# Redesigning a Helical Minibinder Against a MerR-like DNA Binding Protein

The target was a MerR-like DNA binding protein from *Saccharopolyspora*; the sequence shown may be one domain of it. MerR-family proteins are best known as regulators of transcription. The binder was a 92-residue helical minibinder.

Target sequence: MPIEASKAATVVRGIDDEAVTDDASPLISSTELAKKLGLARRTISHYAKEGLITPALVTPGGQYRWRYDDVVAEMRALAEKRRHERD

Starting binder sequence: SSEEEERKLVGILEMREFLVRAARRSPRARERAREFLEAAMRGEDARPYARAVVAEVLEGEEAERTERALLSAIKDMSKEELRNLLELVLSQ

In silico complex, binder last:
């Protein structure tokens, strides 16, 4: 009989984005963000200065650090706003 | 202007999301997306390629609107950016 069947049941939710566990939180550089978005680093810096995308923090050396998921969410919100305008 | 740059950013994002989704949907759609981006990188008339990739996924008015959006977005991208997007699409 499985007396060991008292193994604690792991509370596991449905996990639809396995990639979230690895890079959902990491702070990345502007170069890495540009590569993930199909843009150039210079373009990332430009959009940050324009306020179209928001860095997660600025290092003591003045360099931007980003959360990829936050940036994508910002851009999606912007796209949704503009889509309503076009419809 | 900042409005123009906002429009460019949104257009590129929408194209990126469409092409990634198409590539995930089927190998045929992925191949059409590859052909579209390669034509754009070569500076060729990309209209037939835009129509071909859109036809794998969409119909009617939405397809026509998407085709125009793809053609507009590639005009705002450098070859380096198009190559980065192509690599992303092919990794799906």
């Amino acid at each position: 009989m499985p007396i060991e069947a008292s193994k604690a049941a792991t509370v596991v939710r449905g996990i639809d984005d396995e990639a979230v566990t690895d890079d959902a939180s990491p702070l990345i550089s502007s170069t890495e963000l540009a590569k993930k978005l199909g843009l150039a680093r210079r373009t990332i810096s430009h959009y940050a200065k324009e306020g179209l995308i928001t860095p997660a923090l600025v290092t003591p050396g003045g360099q931007y650090r980003w959360r990829y998921d936050d940036v994508v969410a910002e851009m999606r919100a912007l796209a949704e706003k503009r889509r309503h305008e076009r419809d | 202007s900042s409005e123009e740059e906002e429009r460019k950013l949104v257009g590129i994002l929408e194209m990126r999301e469409f092409l990634v989704r198409a590539a995930r949907r089927s190998p045929r759609a992925r191949e059409r997306a590859r052909e579209f981006l390669e034509a754009a990188m070569r500076g060729e008339d990309a209209r037939p390629y835009a129509r071909a990739v859109v036809a794998e996924v969409l119909e009617g008015e939405e397809a026509e609107r998407t085709e125009r959006a793809l053609l507009s977005a590639i005009k705002d991208m450098s070859k380096e950016e198009l190559r980065n997007l192509l690599e992303l699409v092919l990794s799906q």

The structures and the outcomes below were all computed, not measured: each verdict reflects how a structure prediction model judged that variant's interface.

The site on the target combined two kinds of surface. One was greasy, with Leu37, Leu39, Leu52, Val72, Met75 and Leu78, and the aromatic Tyr47 nearby. The other was basic, with Lys35, Lys36, Arg76, Lys81, Arg82 and Arg83. A loop around Gly38, Leu39 and Ala40 ran along one edge. The binder met this site with its first helix, which included Glu5 through Glu17, and with its fifth helix, near Glu81 and Asn84. Each mutant below was built on the working design, meaning the best version up to that point.

## 1. p.Arg16Leu and p.Glu81Leu

This mutant carried two changes. On helix 1, the binder's Arg16 hydrogen-bonded to the backbone of the target's Lys36 and to Tyr68, and lay against Leu37. On helix 5, Glu81 hydrogen-bonded to Thr43 and to the backbone of Ala40, and touched Gly38 and Leu39.

The complex between the target and the p.Arg16Leu, p.Glu81Leu variant was predicted to bind far less tightly than the working design, which stayed unchanged. The model could not place this mutant with confidence, so its new contacts could not be read. Leucine cannot form side-chain hydrogen bonds, a likely cost at both positions, but the pair does not show which loss mattered more.

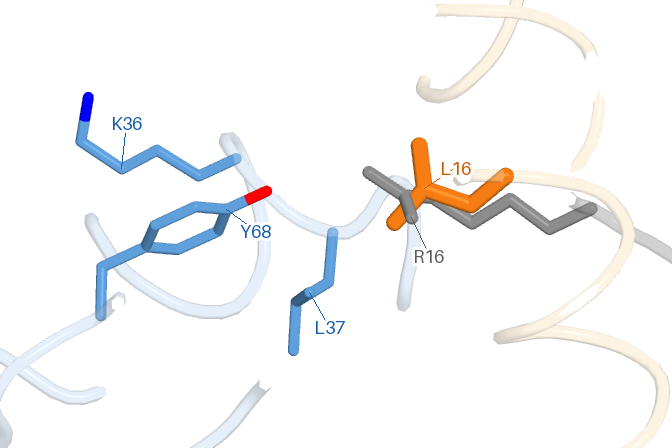
Close-up of p.Arg16Leu, with the old side chain in gray, the new one in orange, and the target's Lys36, Leu37 and Tyr68 in blue. The close-ups each come from a single predicted structure, whose polar contacts are dashed; the text follows the consensus of the predictions, so the two can differ.

## 2. p.Glu5Gln and p.Glu17Leu

Both changes fell on helix 1. Glu5 hydrogen-bonded to the target's His46, and Glu17 formed a salt bridge with the target's Arg76.

With p.Glu5Gln and p.Glu17Leu, this binder was predicted to grip the target far worse, and neither change was kept. No reliable pose emerged. Both changes removed a negative charge facing a basic surface, which probably hurt, though their separate shares are unknown.

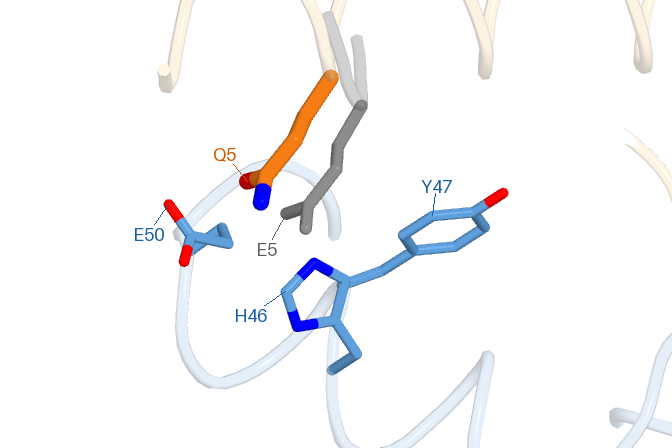
Close-up of p.Glu5Gln with the target's His46, Tyr47 and Glu50.

## 3. p.Glu6Phe

Glu6, also on helix 1, did two jobs: it rested against the target's Leu52 and Leu78, and it formed a salt bridge with Arg82.

Carrying p.Glu6Phe, the binder was expected to attach to the target far less firmly. The working design stood. The mutant's pose was too uncertain to interpret, but phenylalanine has no charge with which to pair with Arg82. That loss may have outweighed any gain in greasy contact.

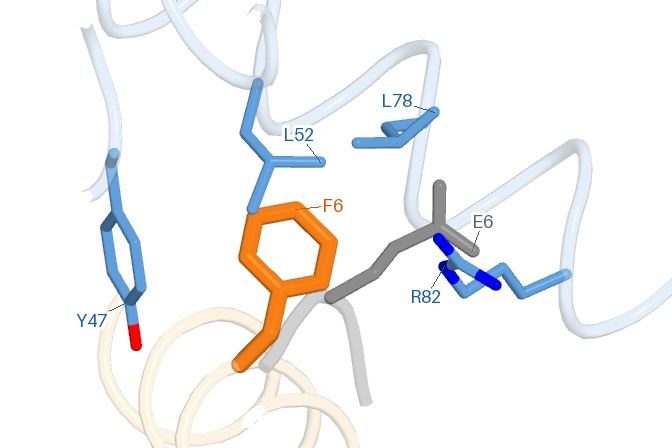
Close-up of p.Glu6Phe with the target's Tyr47, Leu52, Leu78 and Arg82.

## 4. p.Glu14Tyr

Glu14 sat on helix 1 and made only slight contact with the target's Ala79, with the basic Arg83 close by.

Introduced into this binder, p.Glu14Tyr was predicted to be a setback for binding, so it was dropped. The model gave no trustworthy placement. Tyrosine is bulkier than glutamate and lacks its negative charge, and either difference could have counted here.

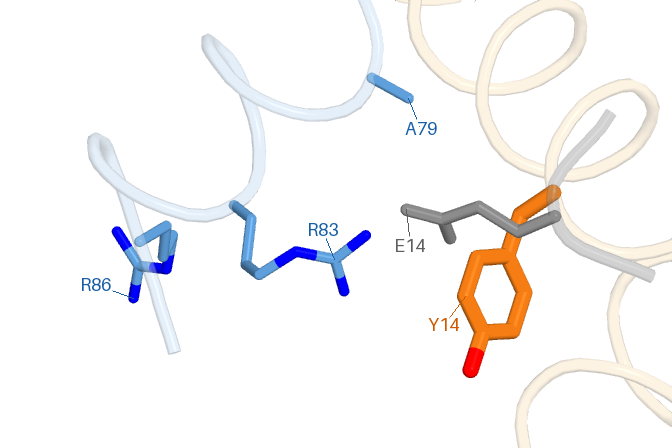
Close-up of p.Glu14Tyr with the target's Ala79, Arg83 and Arg86.

## 5. p.Glu81Trp

This mutant changed Glu81 alone. In the working design it still made its hydrogen bonds to the target's Thr43 and the Ala40 backbone, and still lay against the Gly38 to Ala40 loop.

The complex between the target and the p.Glu81Trp variant was predicted to bind far less tightly than the working design, which was retained. Its pose could not be trusted. Tryptophan is much larger and carries no carboxylate, so it probably could not replace glutamate's polar contacts.

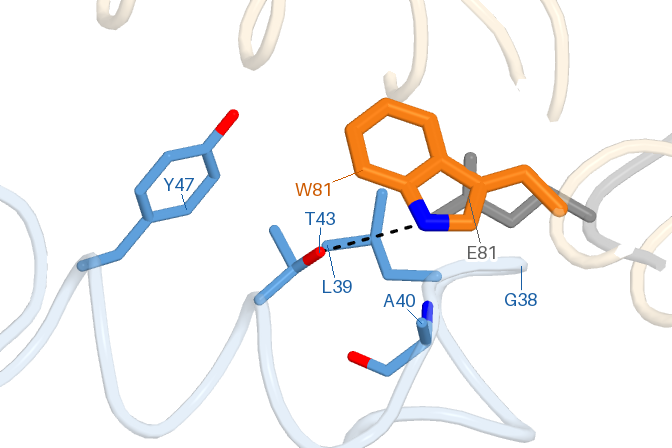
Close-up of p.Glu81Trp with the target's Gly38, Leu39, Ala40, Thr43 and Tyr47.

## 6. p.Arg65Glu and p.Leu88Asn

Arg65, on helix 4, had no lasting contact with the target. Leu88, on helix 5, only brushed the target's Lys36.

With p.Arg65Glu and p.Leu88Asn, this binder was predicted to grip the target worse, and the working design did not change. The mutant's interface was not confidently modelled. Asparagine is more polar than leucine and may suit the edge near Leu37 less well, but the contacts do not settle which change was responsible.

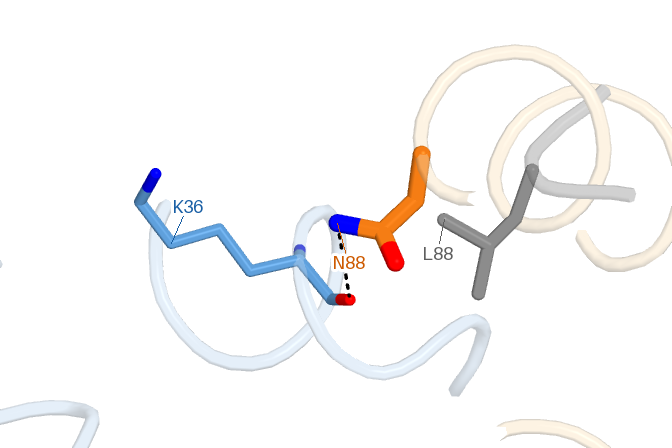
Close-up of p.Leu88Asn with the target's Lys36.

## 7. p.Glu17Gln

Here Glu17 changed by itself. Its salt bridge with the target's Arg76 was its one notable contact.

Carrying p.Glu17Gln, the binder was expected to attach to the target less firmly, and the change was not carried forward. This time the pose could be read: Gln17 held no lasting contact with the target. Nearby, the binder's Leu9 lost its contact with Met75, and Ile12 lost its contact with Leu39. Glutamine is close to glutamate in size but uncharged, so the missing charge is the likely cause.

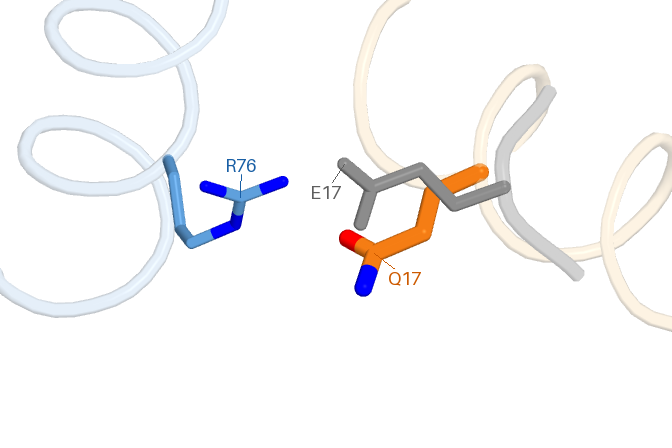
Close-up of p.Glu17Gln with the target's Arg76.

## 8. p.Arg65Met

Arg65 returned, this time alone. It still made no steady contact with the target.

Introduced into this binder, p.Arg65Met was predicted to be a neutral change for binding. The working design kept its arginine. Met65 made no steady contact either, which fits a position that lies off the interface.

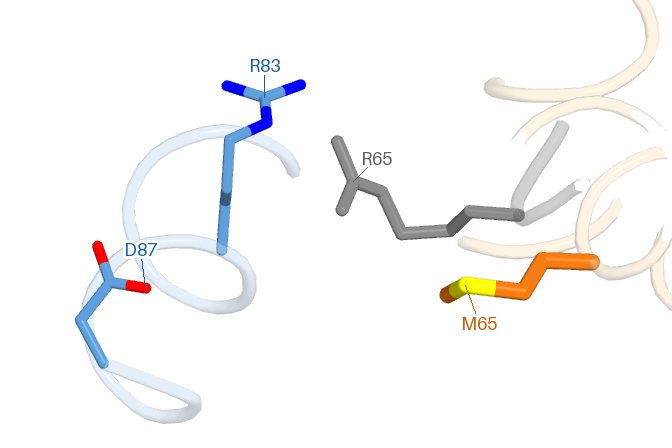
Close-up of p.Arg65Met with the target's Arg83 and Asp87.

## 9. p.Glu14Asp

Glu14, with its slight contact to the target's Ala79, was shortened to aspartate, which keeps the negative charge.

The complex between the target and the p.Glu14Asp variant was predicted to bind less tightly than the working design, so Glu14 remained. No dependable pose was available. Since the charge was preserved, the shorter reach of aspartate is a plausible reason.

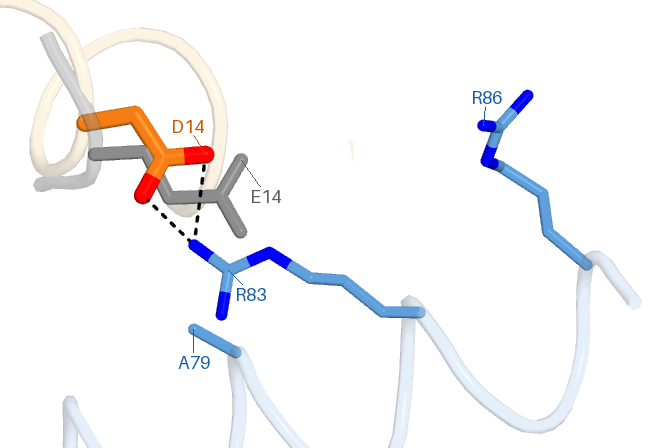
Close-up of p.Glu14Asp with the target's Ala79, Arg83 and Arg86.

## 10. p.Leu13Phe

Leu13 sat on helix 1 against the target's Met75 and Arg76.

With p.Leu13Phe, this binder was predicted to grip the target far better, and the mutant became the working design. Phe13 kept both contacts and added Val72, while the binder's Ile12 lost its contact with Leu39. The larger aromatic ring probably covered more of this greasy patch.

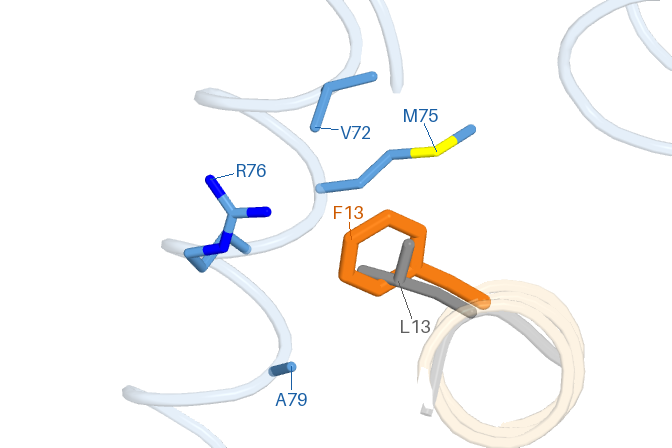
Close-up of p.Leu13Phe with the target's Val72, Met75, Arg76 and Ala79.

## 11. p.Val20Leu and p.Arg25Glu

Both residues lay further along helix 1, and neither Val20 nor Arg25 had a steady contact with the target.

Carrying p.Val20Leu and p.Arg25Glu, the binder was expected to attach to the target more firmly. Both changes joined p.Leu13Phe in the working design. The new side chains still made no steady contact. Elsewhere, the binder's Leu88 gained contacts with Lys36 and Leu37, while Glu6 lost a salt bridge with Lys81. These shifts do not clearly explain the gain, and neither change can be credited alone.

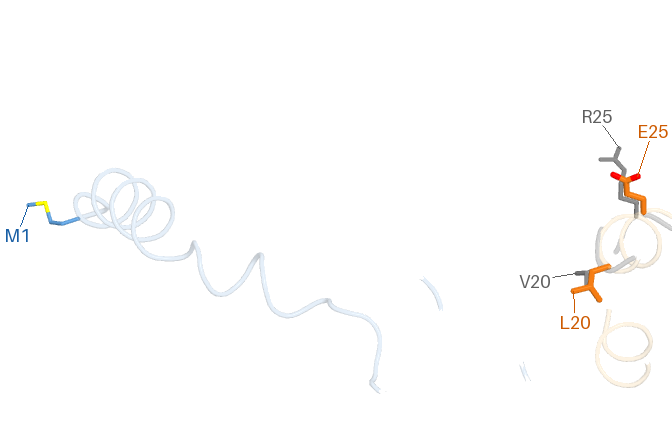
Close-up of p.Val20Leu and p.Arg25Glu with the target's Met1.

## 12. p.Arg16Ile and p.Glu81Phe

In the updated working design, Arg16 hydrogen-bonded to Tyr68 and to the backbones of Lys36 and Leu37 on the target. Glu81 kept its hydrogen bonds to Thr43 and the Ala40 backbone.

Introduced into this binder, p.Arg16Ile and p.Glu81Phe were predicted to be a large setback for binding, and both were discarded. The complex was not placed confidently. Two polar side chains had given way to nonpolar ones, which probably cost hydrogen bonds, but again the two effects cannot be separated.

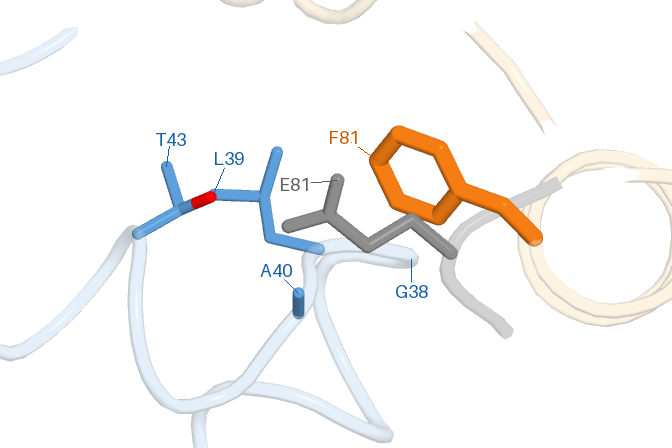
Close-up of p.Glu81Phe with the target's Gly38, Leu39, Ala40 and Thr43.

## 13. p.Glu81Asp

Glu81 still touched the target's Leu39 and Ala40 and held the same two hydrogen bonds. Aspartate carries the same charge on a shorter side chain.

The complex between the target and the p.Glu81Asp variant was predicted to bind more tightly than the working design, and the change was adopted. Asp81 kept both hydrogen bonds and now also lay against Thr43. Around it, the binder's Glu6 regained its salt bridge with Lys81, Glu80 met Ala40 and Asn84 met Leu39, while a few contacts of Glu5, Glu6 and Leu88 were lost. The shorter acid may simply fit this edge better.

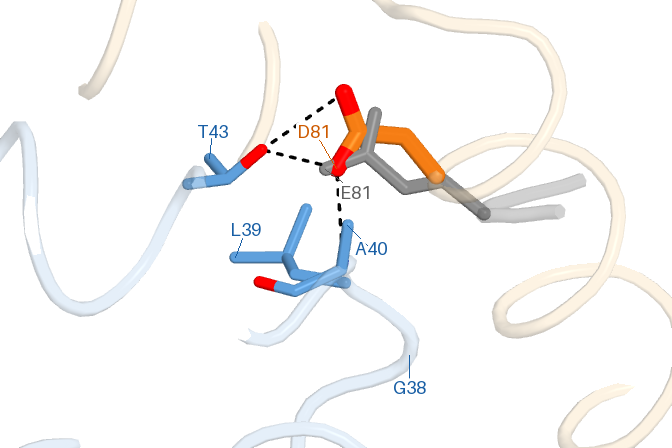
Close-up of p.Glu81Asp with the target's Gly38, Leu39, Ala40 and Thr43.

## 14. p.Asp81Thr

Asp81 now hydrogen-bonded to the target's Thr43 and the Ala40 backbone, and touched Leu39 and Thr43.

With p.Asp81Thr, this binder was predicted to grip the target far worse, so Asp81 stayed. Thr81 kept the hydrogen bond to the Ala40 backbone and the contact with Leu39, but lost both contacts with Thr43. The binder's Leu85 also lost its backbone hydrogen bond with Gly38. Threonine is polar but uncharged, which suggests that polarity alone was not enough.

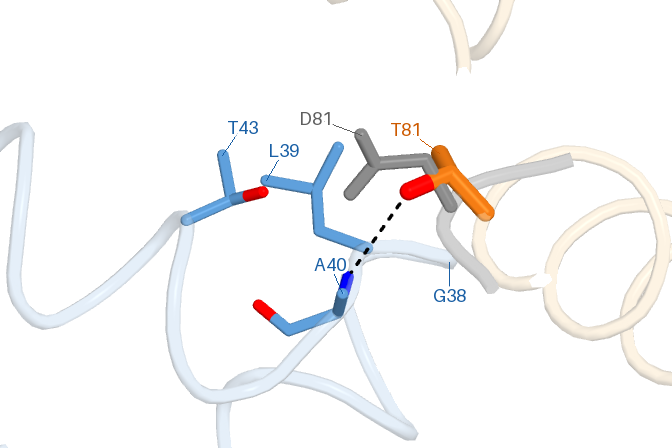
Close-up of p.Asp81Thr with the target's Gly38, Leu39, Ala40 and Thr43.

## 15. p.Leu85Trp

Leu85, on helix 5, lay against the target's Gly38 and shared a backbone-to-backbone hydrogen bond with it.

Carrying p.Leu85Trp, the binder was expected to attach to the target far less firmly, and it was set aside. Trp85 still touched Gly38 and hydrogen-bonded to its backbone, now through the side chain. Meanwhile, Asp81 lost its packing against Thr43 and Asn84 lost Leu39. The bulk of tryptophan probably disturbed its neighbors.

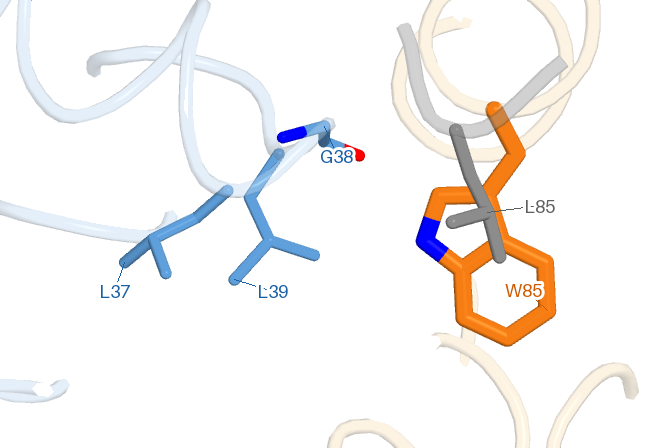
Close-up of p.Leu85Trp with the target's Leu37, Gly38 and Leu39.

## 16. p.Lys8Arg

Lys8, on helix 1, made only fleeting contact with the target's Tyr47.

Introduced into this binder, p.Lys8Arg was predicted to be a neutral change for binding, and the working design kept its lysine. Arg8 touched Tyr47 just as lightly. The two side chains share a positive charge, so little had changed.

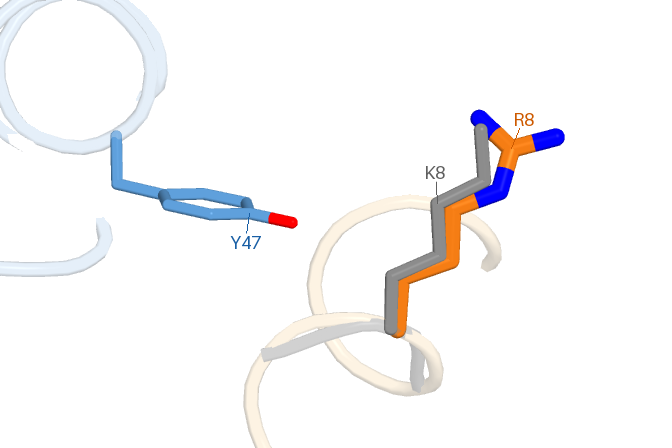
Close-up of p.Lys8Arg with the target's Tyr47.

## 17. p.Asp81Leu

Asp81 was changed once more, with its hydrogen bonds to the target's Thr43 and the Ala40 backbone in place.

The complex between the target and the p.Asp81Leu variant was predicted to bind far less tightly than the working design, which kept its aspartate. Leu81 touched Leu39 and Ala40 but made neither hydrogen bond, and the binder's Glu6 lost its salt bridge with Lys81. Greasy contact evidently did not make up for the lost polar ones in the model.

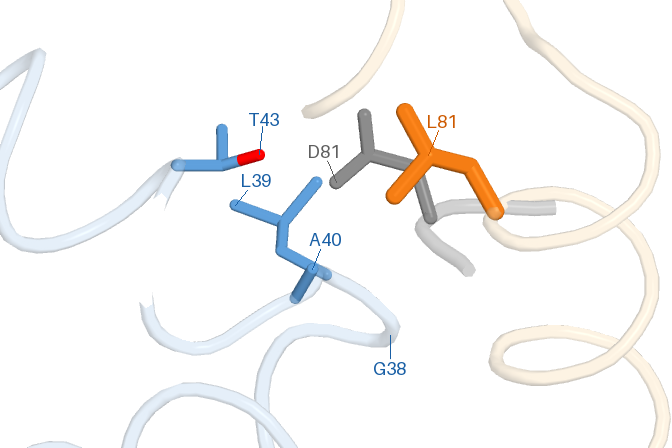
Close-up of p.Asp81Leu with the target's Gly38, Leu39, Ala40 and Thr43.

## 18. p.Val10Ile and p.Leu88Gly

Val10, on helix 1, lay against the target's Leu78, Ala79 and Arg82. Leu88, on helix 5, lightly touched the stretch from Lys35 to Gly38.

With p.Val10Ile and p.Leu88Gly, this binder was predicted to grip the target far worse, and neither change was kept. The pose was unreliable. Glycine removes leucine's side chain and isoleucine adds bulk to valine's position; either could have hurt, and the pair does not say which.

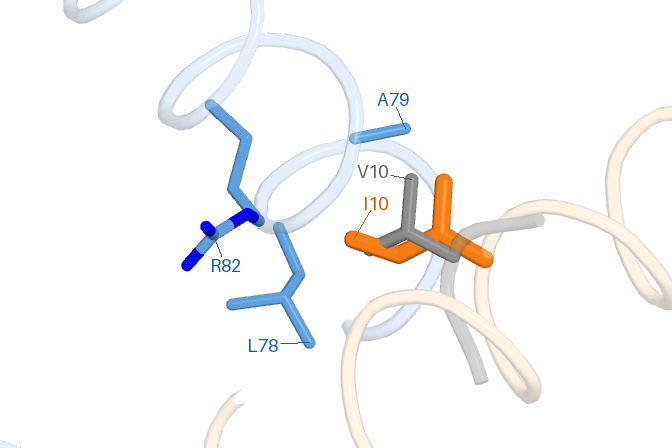
Close-up of p.Val10Ile with the target's Leu78, Ala79 and Arg82.

## The final design

The best design overall was the mutant from section 13, which carried p.Leu13Phe, p.Val20Leu, p.Arg25Glu and p.Glu81Asp. It was predicted to bind far more tightly than the starting design.

Final binder sequence: SSEEEERKLVGIFEMREFLLRAARESPRARERAREFLEAAMRGEDARPYARAVVAEVLEGEEAERTERALLSAIKDMSKEDLRNLLELVLSQ

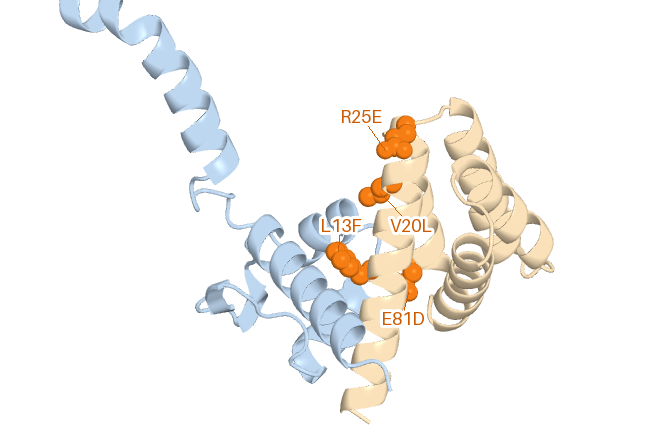
The whole final complex, with the target in pale blue, the binder in pale orange, and the side chains that differ from the start as orange spheres.

## What this target wants from a binder

The predictions favored a helix that is greasy in the middle and acidic around it. At position 13, a large aromatic side chain suited the target's Val72 and Met75. Leu9 and Val10 also met greasy target residues in the final model, though neither was tested alone.

The acids faced a basic surface. Glu6 and Glu17 are best kept: replacing either one alone with an uncharged residue was predicted to hurt. Glu14 also seems best left alone, since both a bulky tyrosine and a shorter aspartate did worse. Glu5 probably helps through His46, but it was changed only alongside Glu17.

Position 81 calls for a short acid that reaches Thr43 and the Ala40 backbone. Aspartate was favored over glutamate, while threonine, leucine and tryptophan each fell far behind. Next to it, Leu85 should not become tryptophan.

Some lessons stay open. Arg16 makes several hydrogen bonds, but it was replaced only together with residue 81. Leu88 was likewise never changed alone, nor were the helpful changes at 20 and 25 separated. Lys8 and Arg65 tolerated the single swaps tried, so they offer little leverage. Above all, the predictions advise against trading a polar contact for greasy bulk at the loop edge.